# Editing a minibinder against a DUF4864 protein

The target is a DUF4864 domain-containing protein from Gammaproteobacteria, possibly a single domain of it: MRWLLCLLLGVSSVSSGYDKTPSPNFSPTDVVEIILGGMANNDSPTPDAGLQQAFQFASPSNKRATGPFWHFKAIVKQPEYAPLINHASRTLGEPRFRGNNNTVAVPLVVVGTNGEVAGYLWSLSRQIGGDHIDSWMTDSVVRIPLGSKLNAL

The starting binder has 79 residues: SKEEQIDDLEIFIMLLRKLAKRFKRLVKKVIKKIKKDKSLSEKEKKEDIKELKQENKALSKLVKSRIKNVKKQIKALLQ

Backbone model:
Amino acid sequence: MRWLLCLLLGVSSVSSGYDKTPSPNFSPTDVVEIILGGMANNDSPTPDAGLQQAFQFASPSNKRATGPFWHFKAIVKQPEYAPLINHASRTLGEPRFRGNNNTVAVPLVVVGTNGEVAGYLWSLSRQIGGDHIDSWMTDSVVRIPLGSKLNAL
Amino acid sequence: SKEEQIDDLEIFIMLLRKLAKRFKRLVKKVIKKIKKDKSLSEKEKKEDIKELKQENKALSKLVKSRIKNVKKQIKALLQ
């Protein structure tokens, strides 16, 4: 575990805080990297700043299911999703667009802070209206092998 | 659809294999650096290399277990 975490931490990118919001300028992969970059350094500059960044990109439907933010934090801190928080490494697969290209799934694998290897399917939709029209936002994150919570996160 | 789910699961197998390959390459590079490190005793070199090889073997075993689990999910979807 010492070498696994040490070597993999050296190649992971991190981001600063939670200053990004949904924008038409972000691709689906950009959105997932923004969220995961924040979560990889979750408590900088403030406690749970990374989770706040993730919640800012949660779609209206996801926010209704997981919100408010204190509830969202509790969900992600459960064992199923905890490997995302301060993860040592991530590898994203190619985005897989569905339907008329308004929905997409981004597969990924992380190595958690304790060396746990976890896979996730990150589902996003392009907003048709509302405050973030034409922006990609998170609809759900499902752990592979599948957990029981298809809309969790 | 079931077909999309199976395709996504097969991508996870590929990502898991990429992780194992990446770590194995890093292990090889670090072993070479350890062997050339004049600041380490021969005992320290052997201990570090042994630990690094043990961790590589453990990750390979974990990745194989995750792949087996994903394959079980694909099989269930095909039924």

Every structure and binding effect here is inferred by computation, and none has been observed.

The site includes the target's N-terminal M1 and a helix bearing R2, W3, L4, L7 and L8. It continues across strands carrying P107, V109, V111 and V117, with loop residues R96, R98, I144 and P145 nearby. The binder lays two helices against this surface. Each round edits the best binder so far, called the parent sequence.

## Round 1: E55W

How does E55W alter the way the binder recognises the target?

Prediction: Recognition worsens greatly.

Binder E55, in helix 2, hydrogen-bonds to the target's backbone from M1 through L4. A carboxylate suits the exposed amide groups at the start of a helix. Tryptophan cannot accept those bonds, which may be why the variant has no reliable pose.

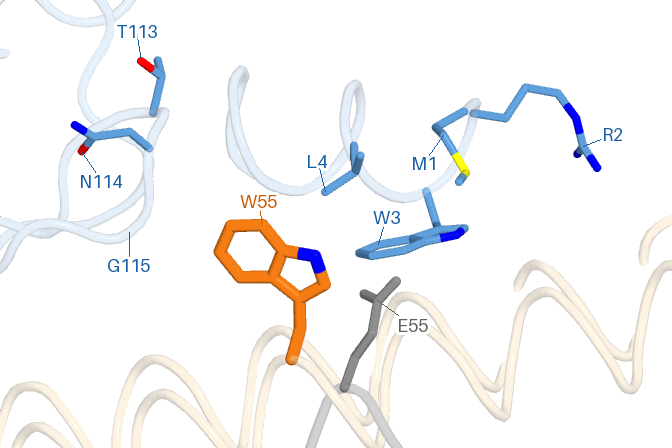
E55W beside target M1, R2, W3 and L4, with the old side chain gray, the new one orange and target residues blue. Here and below, any dashes link polar atoms that lie close in one sampled model; some don't hold up in repeat predictions, and the text doesn't count them.

## Round 2: D48F

Compared with the parent sequence, does the D48F version bind better?

Prediction: No, binding declines sharply.

Binder D48, also in helix 2, forms a salt bridge with target R2 and rests against target W3. Phenylalanine gives up both and only grazes target L4. It seems a poor exchange for a charge that complements the arginine.

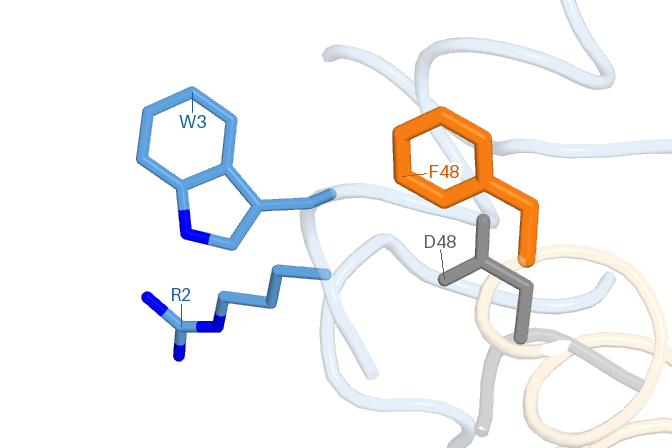
D48F with target R2 and W3.

## Round 3: L59F

If L59F were made, would binding suffer?

Prediction: No, it would actually improve.

Leucine at this helix 2 position touches target L4. Phenylalanine keeps that contact and reaches target V111, plausibly filling space between the target's helix and strands. The gain comes despite losses elsewhere, including binder D7's salt bridge to target R96. L59F enters the parent sequence.

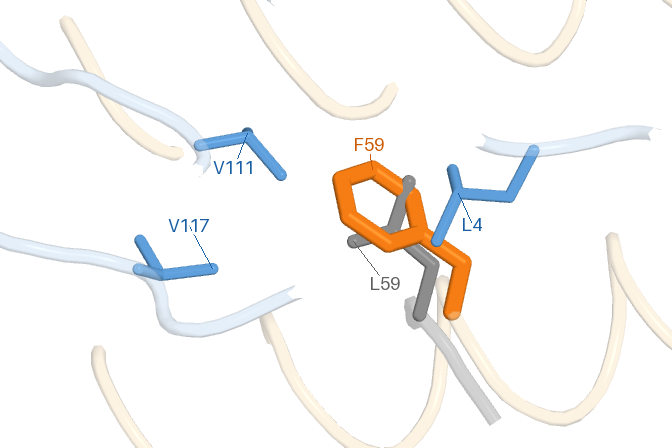
L59F with target L4, V111 and V117.

## Round 4: L15V

Is the L15V variant better, worse or the same as the parent sequence?

Prediction: Far worse.

From helix 1, binder L15 lies across target G93, P107, L108 and V109. Valine meets only target T91 and V109. Although still hydrophobic, it is probably too short to fill this patch.

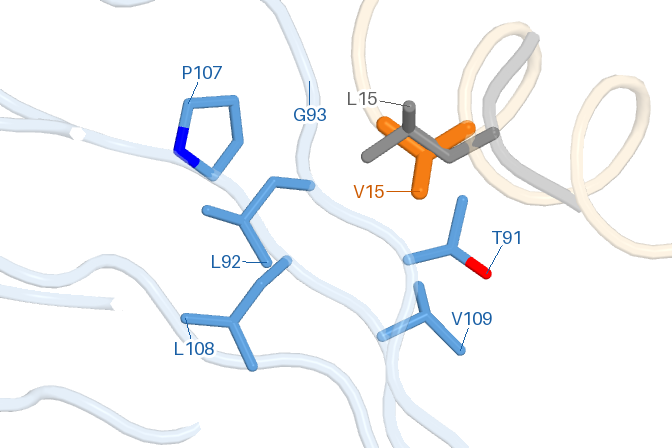
L15V with target T91, G93, P107, L108 and V109.

## Round 5: E4D

What does E4D do to recognition of the target?

Prediction: Recognition is essentially unchanged.

Binder E4, near the start of helix 1, pairs with target R98. The shorter aspartate loses that salt bridge and just brushes target R96, so the pairing appears dispensable. The parent sequence keeps E4.

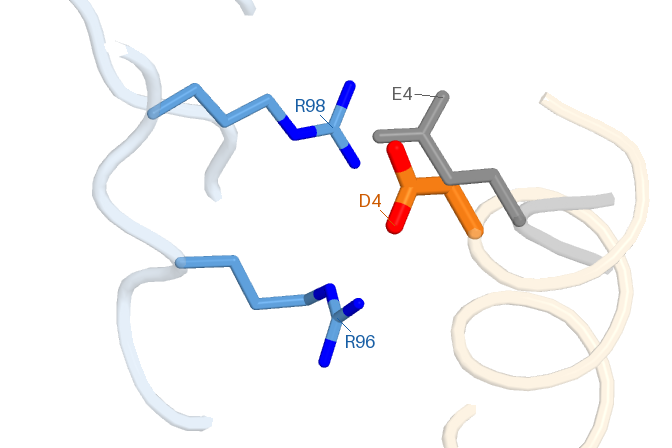
E4D with target R96 and R98.

## Round 6: F12E/F59Y

Does F12E/F59Y improve on the parent sequence's binding?

Prediction: No, binding falls steeply.

Binder F12, in helix 1, covers a largely nonpolar patch including target P107, V109, Y120 and I144, while binder F59 touches target L4 and V111. The variant finds no dependable pose. Burying glutamate's charge is a likely cost, but tyrosine's hydroxyl may also fit badly, and the pair cannot be separated.

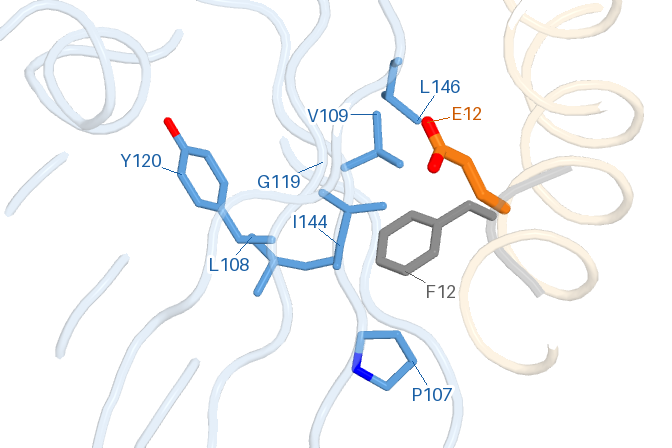
F12E, with the variant laid onto the earlier design's pose, near target P107, V109, Y120 and I144.

## Round 7: F59M

Would F59M cost the binder any affinity?

Prediction: Yes, binding would suffer.

Methionine loses the ring's contact with target L4 and scarcely reaches target V111, although binder L19 regains target V117. With leucine also predicted to trail phenylalanine, this position seems to prefer a broad, rigid side chain.

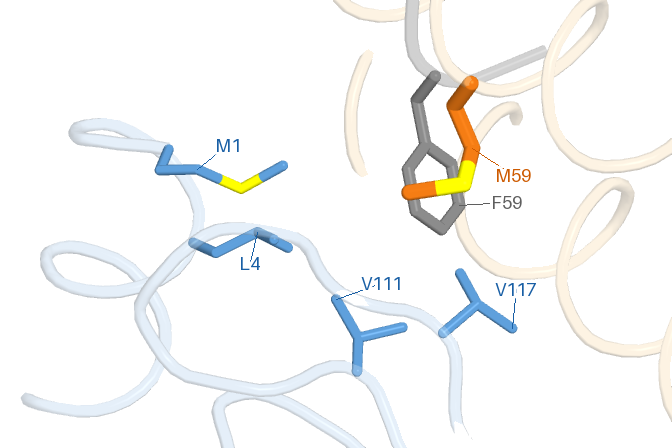
F59M with target L4, V111 and V117.

## Round 8: D48Y/E51F

Is D48Y/E51F better, worse or the same for binding?

Prediction: Much worse.

In the parent sequence, binder D48 rests on target W3, and binder E51, a turn along helix 2, hydrogen-bonds to W3 and forms a salt bridge with target R2. Y48 makes no lasting contact, F51 meets only target M1, and binder E55 loses its backbone bond to M1. Removing acids beside R2 probably hurts, though each edit's share is unknown.

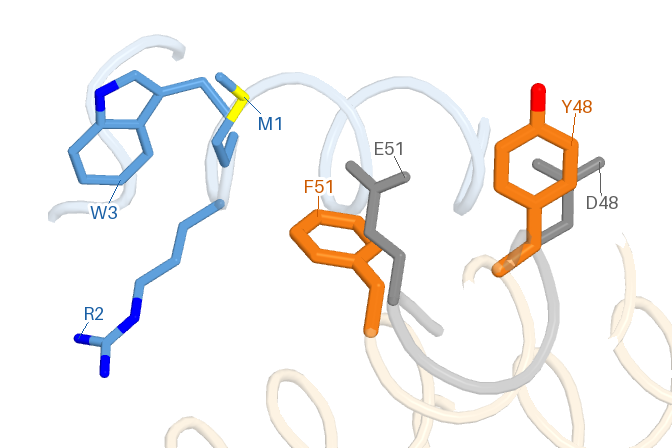
D48Y/E51F with target M1, R2 and W3.

## Round 9: F23V/R66Y

How does F23V/R66Y change recognition?

Prediction: Recognition improves.

In helix 1, binder F23 sits against target L4, L7 and L8, whereas valine only skims L4 and L8. In helix 2, tyrosine keeps R66's contacts with target L146 and G147 and adds target V117. Binder F59 also reaches V117, and binder D7 recovers its salt bridge. The added packing may outweigh the loss, but neither edit can be credited alone. Both are carried forward.

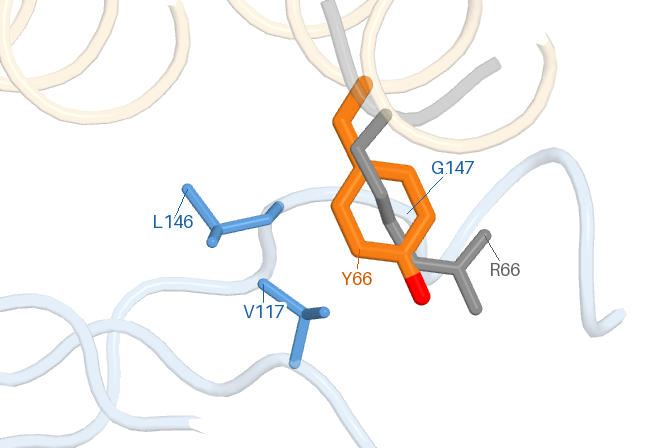
R66Y with target V117, L146 and G147.

## Round 10: F12I

Set against the parent sequence, does the F12I version bind better?

Prediction: Yes, binding improves.

Isoleucine keeps target P107 and V109 but gives up the ring's other contacts, including Y120, I144 and L146. Binder L9 now meets target I144, and binder L26 meets target L7. A smaller hydrophobe may let helix 1 settle more comfortably, though the contacts do not fully explain the gain. F12I joins the parent sequence.

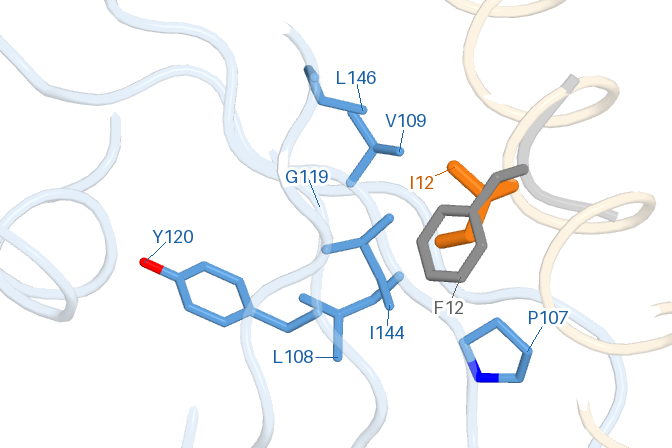
F12I with target P107, V109, Y120, I144 and L146.

## Round 11: L16P

If L16P were made, would binding weaken?

Prediction: Yes, severely.

Binder L16 touches target V109 and L146, and proline keeps only V109. Binder L19 also loses target V117. Proline lacks the amide hydrogen needed midway along a helix, so distortion of helix 1 probably adds to the lost packing.

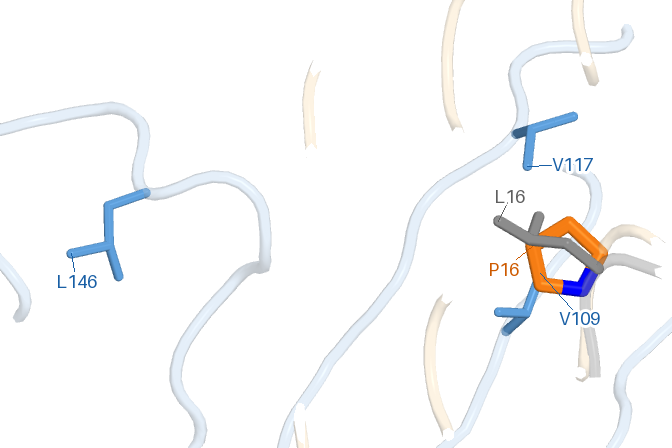
L16P with target V109, V117 and L146.

## Round 12: L62V

Is L62V better, worse or the same as the parent sequence?

Prediction: About the same.

Binder L62, in helix 2, touches target N151, and valine touches the neighbouring L150 and A152 instead. The target's tail seems to accommodate either side chain. L62 stays.

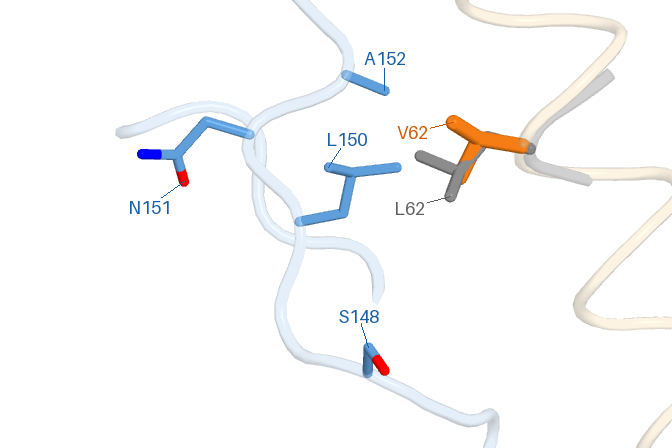
L62V with target L150, N151 and A152.

## Round 13: L15F

How does L15F affect recognition of the target?

Prediction: Recognition deteriorates markedly.

Phenylalanine keeps leucine's contacts with target G93, L108 and V109, exchanging T91 and L92 for P107. The pose shifts, however, and binder D7 and L9 lose target R96 and I144, respectively. The ring seems too bulky where valine seemed too small.

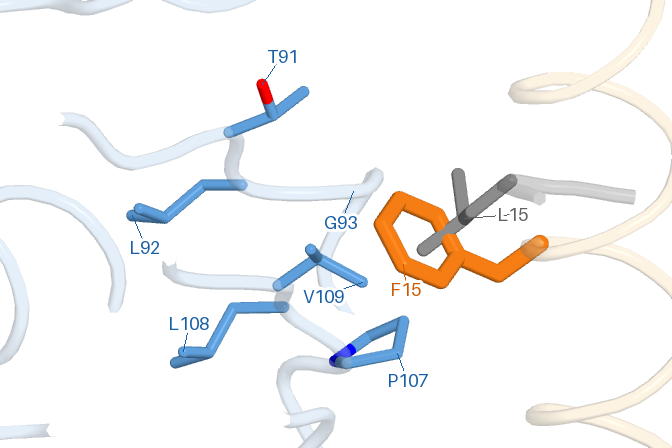
L15F with target T91, L92, G93, P107, L108 and V109.

## Round 14: D7N

Does D7N bind better than the parent sequence?

Prediction: No, binding is on a par.

Binder D7, early in helix 1, forms a salt bridge with target R96, which neutral asparagine hardly contacts. Water may compete with this ion pair, leaving it little net value. D7 is retained.

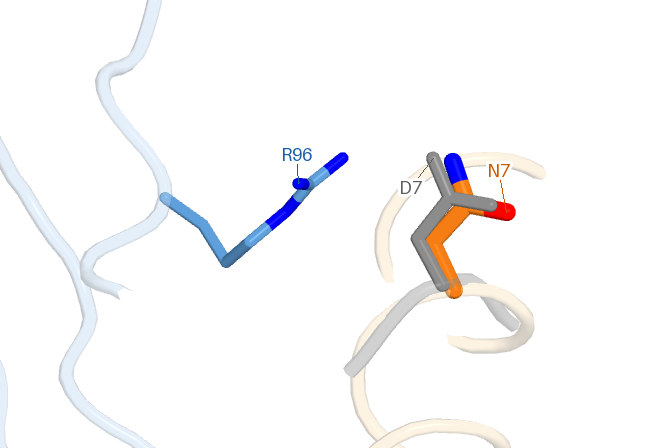
D7N with target R96.

## Round 15: V30L

Would binding suffer with V30L?

Prediction: No, it would hold steady.

Valine and leucine at this helix 1 position both lie against target W3 and L7. The extra carbon finds no new partner, and the parent sequence keeps V30.

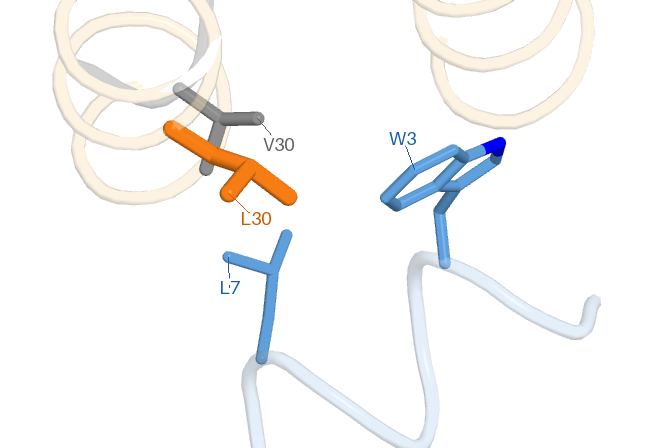
V30L with target W3 and L7.

## Round 16: L19R

For binding, is L19R better, worse or the same?

Prediction: Worse.

Binder L19, in helix 1, nestles against target V111 and V117. Arginine keeps V111, loses V117 and hydrogen-bonds to target T91 and the backbone of target R90. Those bonds apparently do not repay the lost packing and the cost of bringing a charge near nonpolar surface.

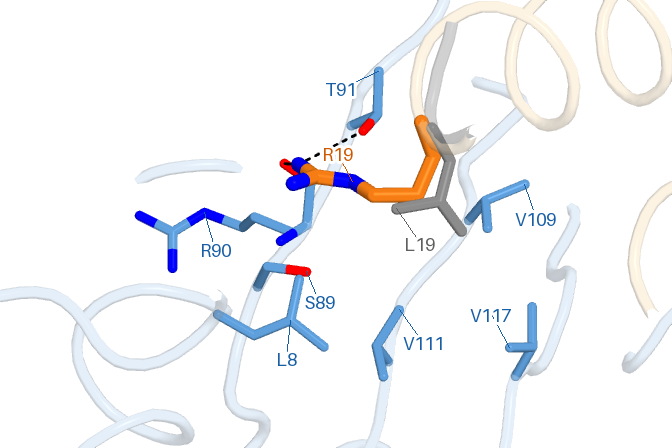
L19R with target R90, T91, V111 and V117.

## Round 17: L19F/E51N

What happens to recognition with L19F/E51N?

Prediction: Recognition worsens substantially.

Binder F19 keeps target V111 but trades V117 for L8. Binder N51 loses glutamate's hold on target R2 and W3, and binder F59 slips off V117 too. The ring, the missing charge or both could be responsible.

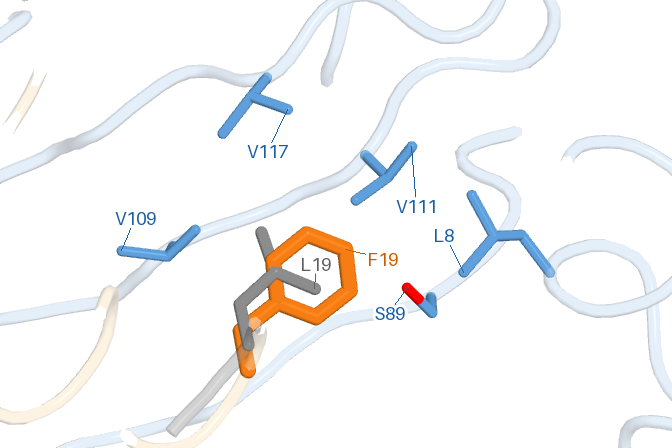
L19F with target L8, V111 and V117.

## Round 18: D7E/L26Q

Does the D7E/L26Q version improve on the parent sequence?

Prediction: No, binding is comparable.

Binder E7 preserves the salt bridge with target R96, and binder Q26, in helix 1, touches target L7 as leucine did. Both edits retain their partners, which may explain the tolerance. Neither is kept.

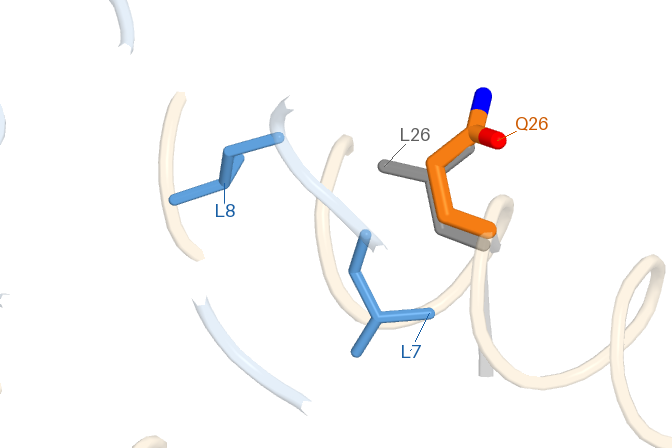
L26Q with target L7 and L8.

## What this target wants

The best design carries F12I/F23V/L59F/R66Y. It has a confidently modelled interface and is predicted to bind far better than the start.

Its sequence is: SKEEQIDDLEIIIMLLRKLAKRVKRLVKKVIKKIKKDKSLSEKEKKEDIKELKQENKAFSKLVKSYIKNVKKQIKALLQ

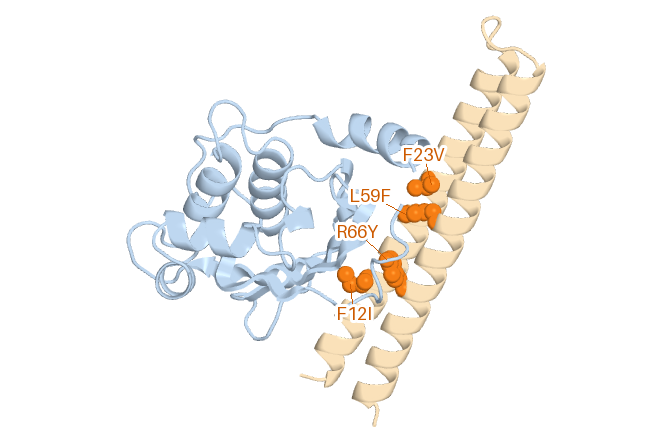
The final complex, with the target pale blue, the binder pale orange and side chains that differ from the start as orange spheres.

The predictions favor well-sized hydrophobes along the target's strands: binder I12 against P107 and V109, and leucines at binder positions 15, 16 and 19. Binder F59 spans target L4 and V117. Binder Y66 covers target V117 and L146, although its predicted benefit is shown only together with V23.

At the target's N-terminus, the predictions favor acids: binder E55 for the exposed backbone, D48 beside target R2 and W3, and probably E51, which is only ever edited alongside another residue. Binder positions 4, 7, 26, 30 and 62 appear to tolerate the modest changes tried.

The predictions argue against aromatics in place of the helix 2 acids, valine or phenylalanine at binder position 15, proline at 16, arginine at 19, methionine at 59 and, less certainly, a charge at 12.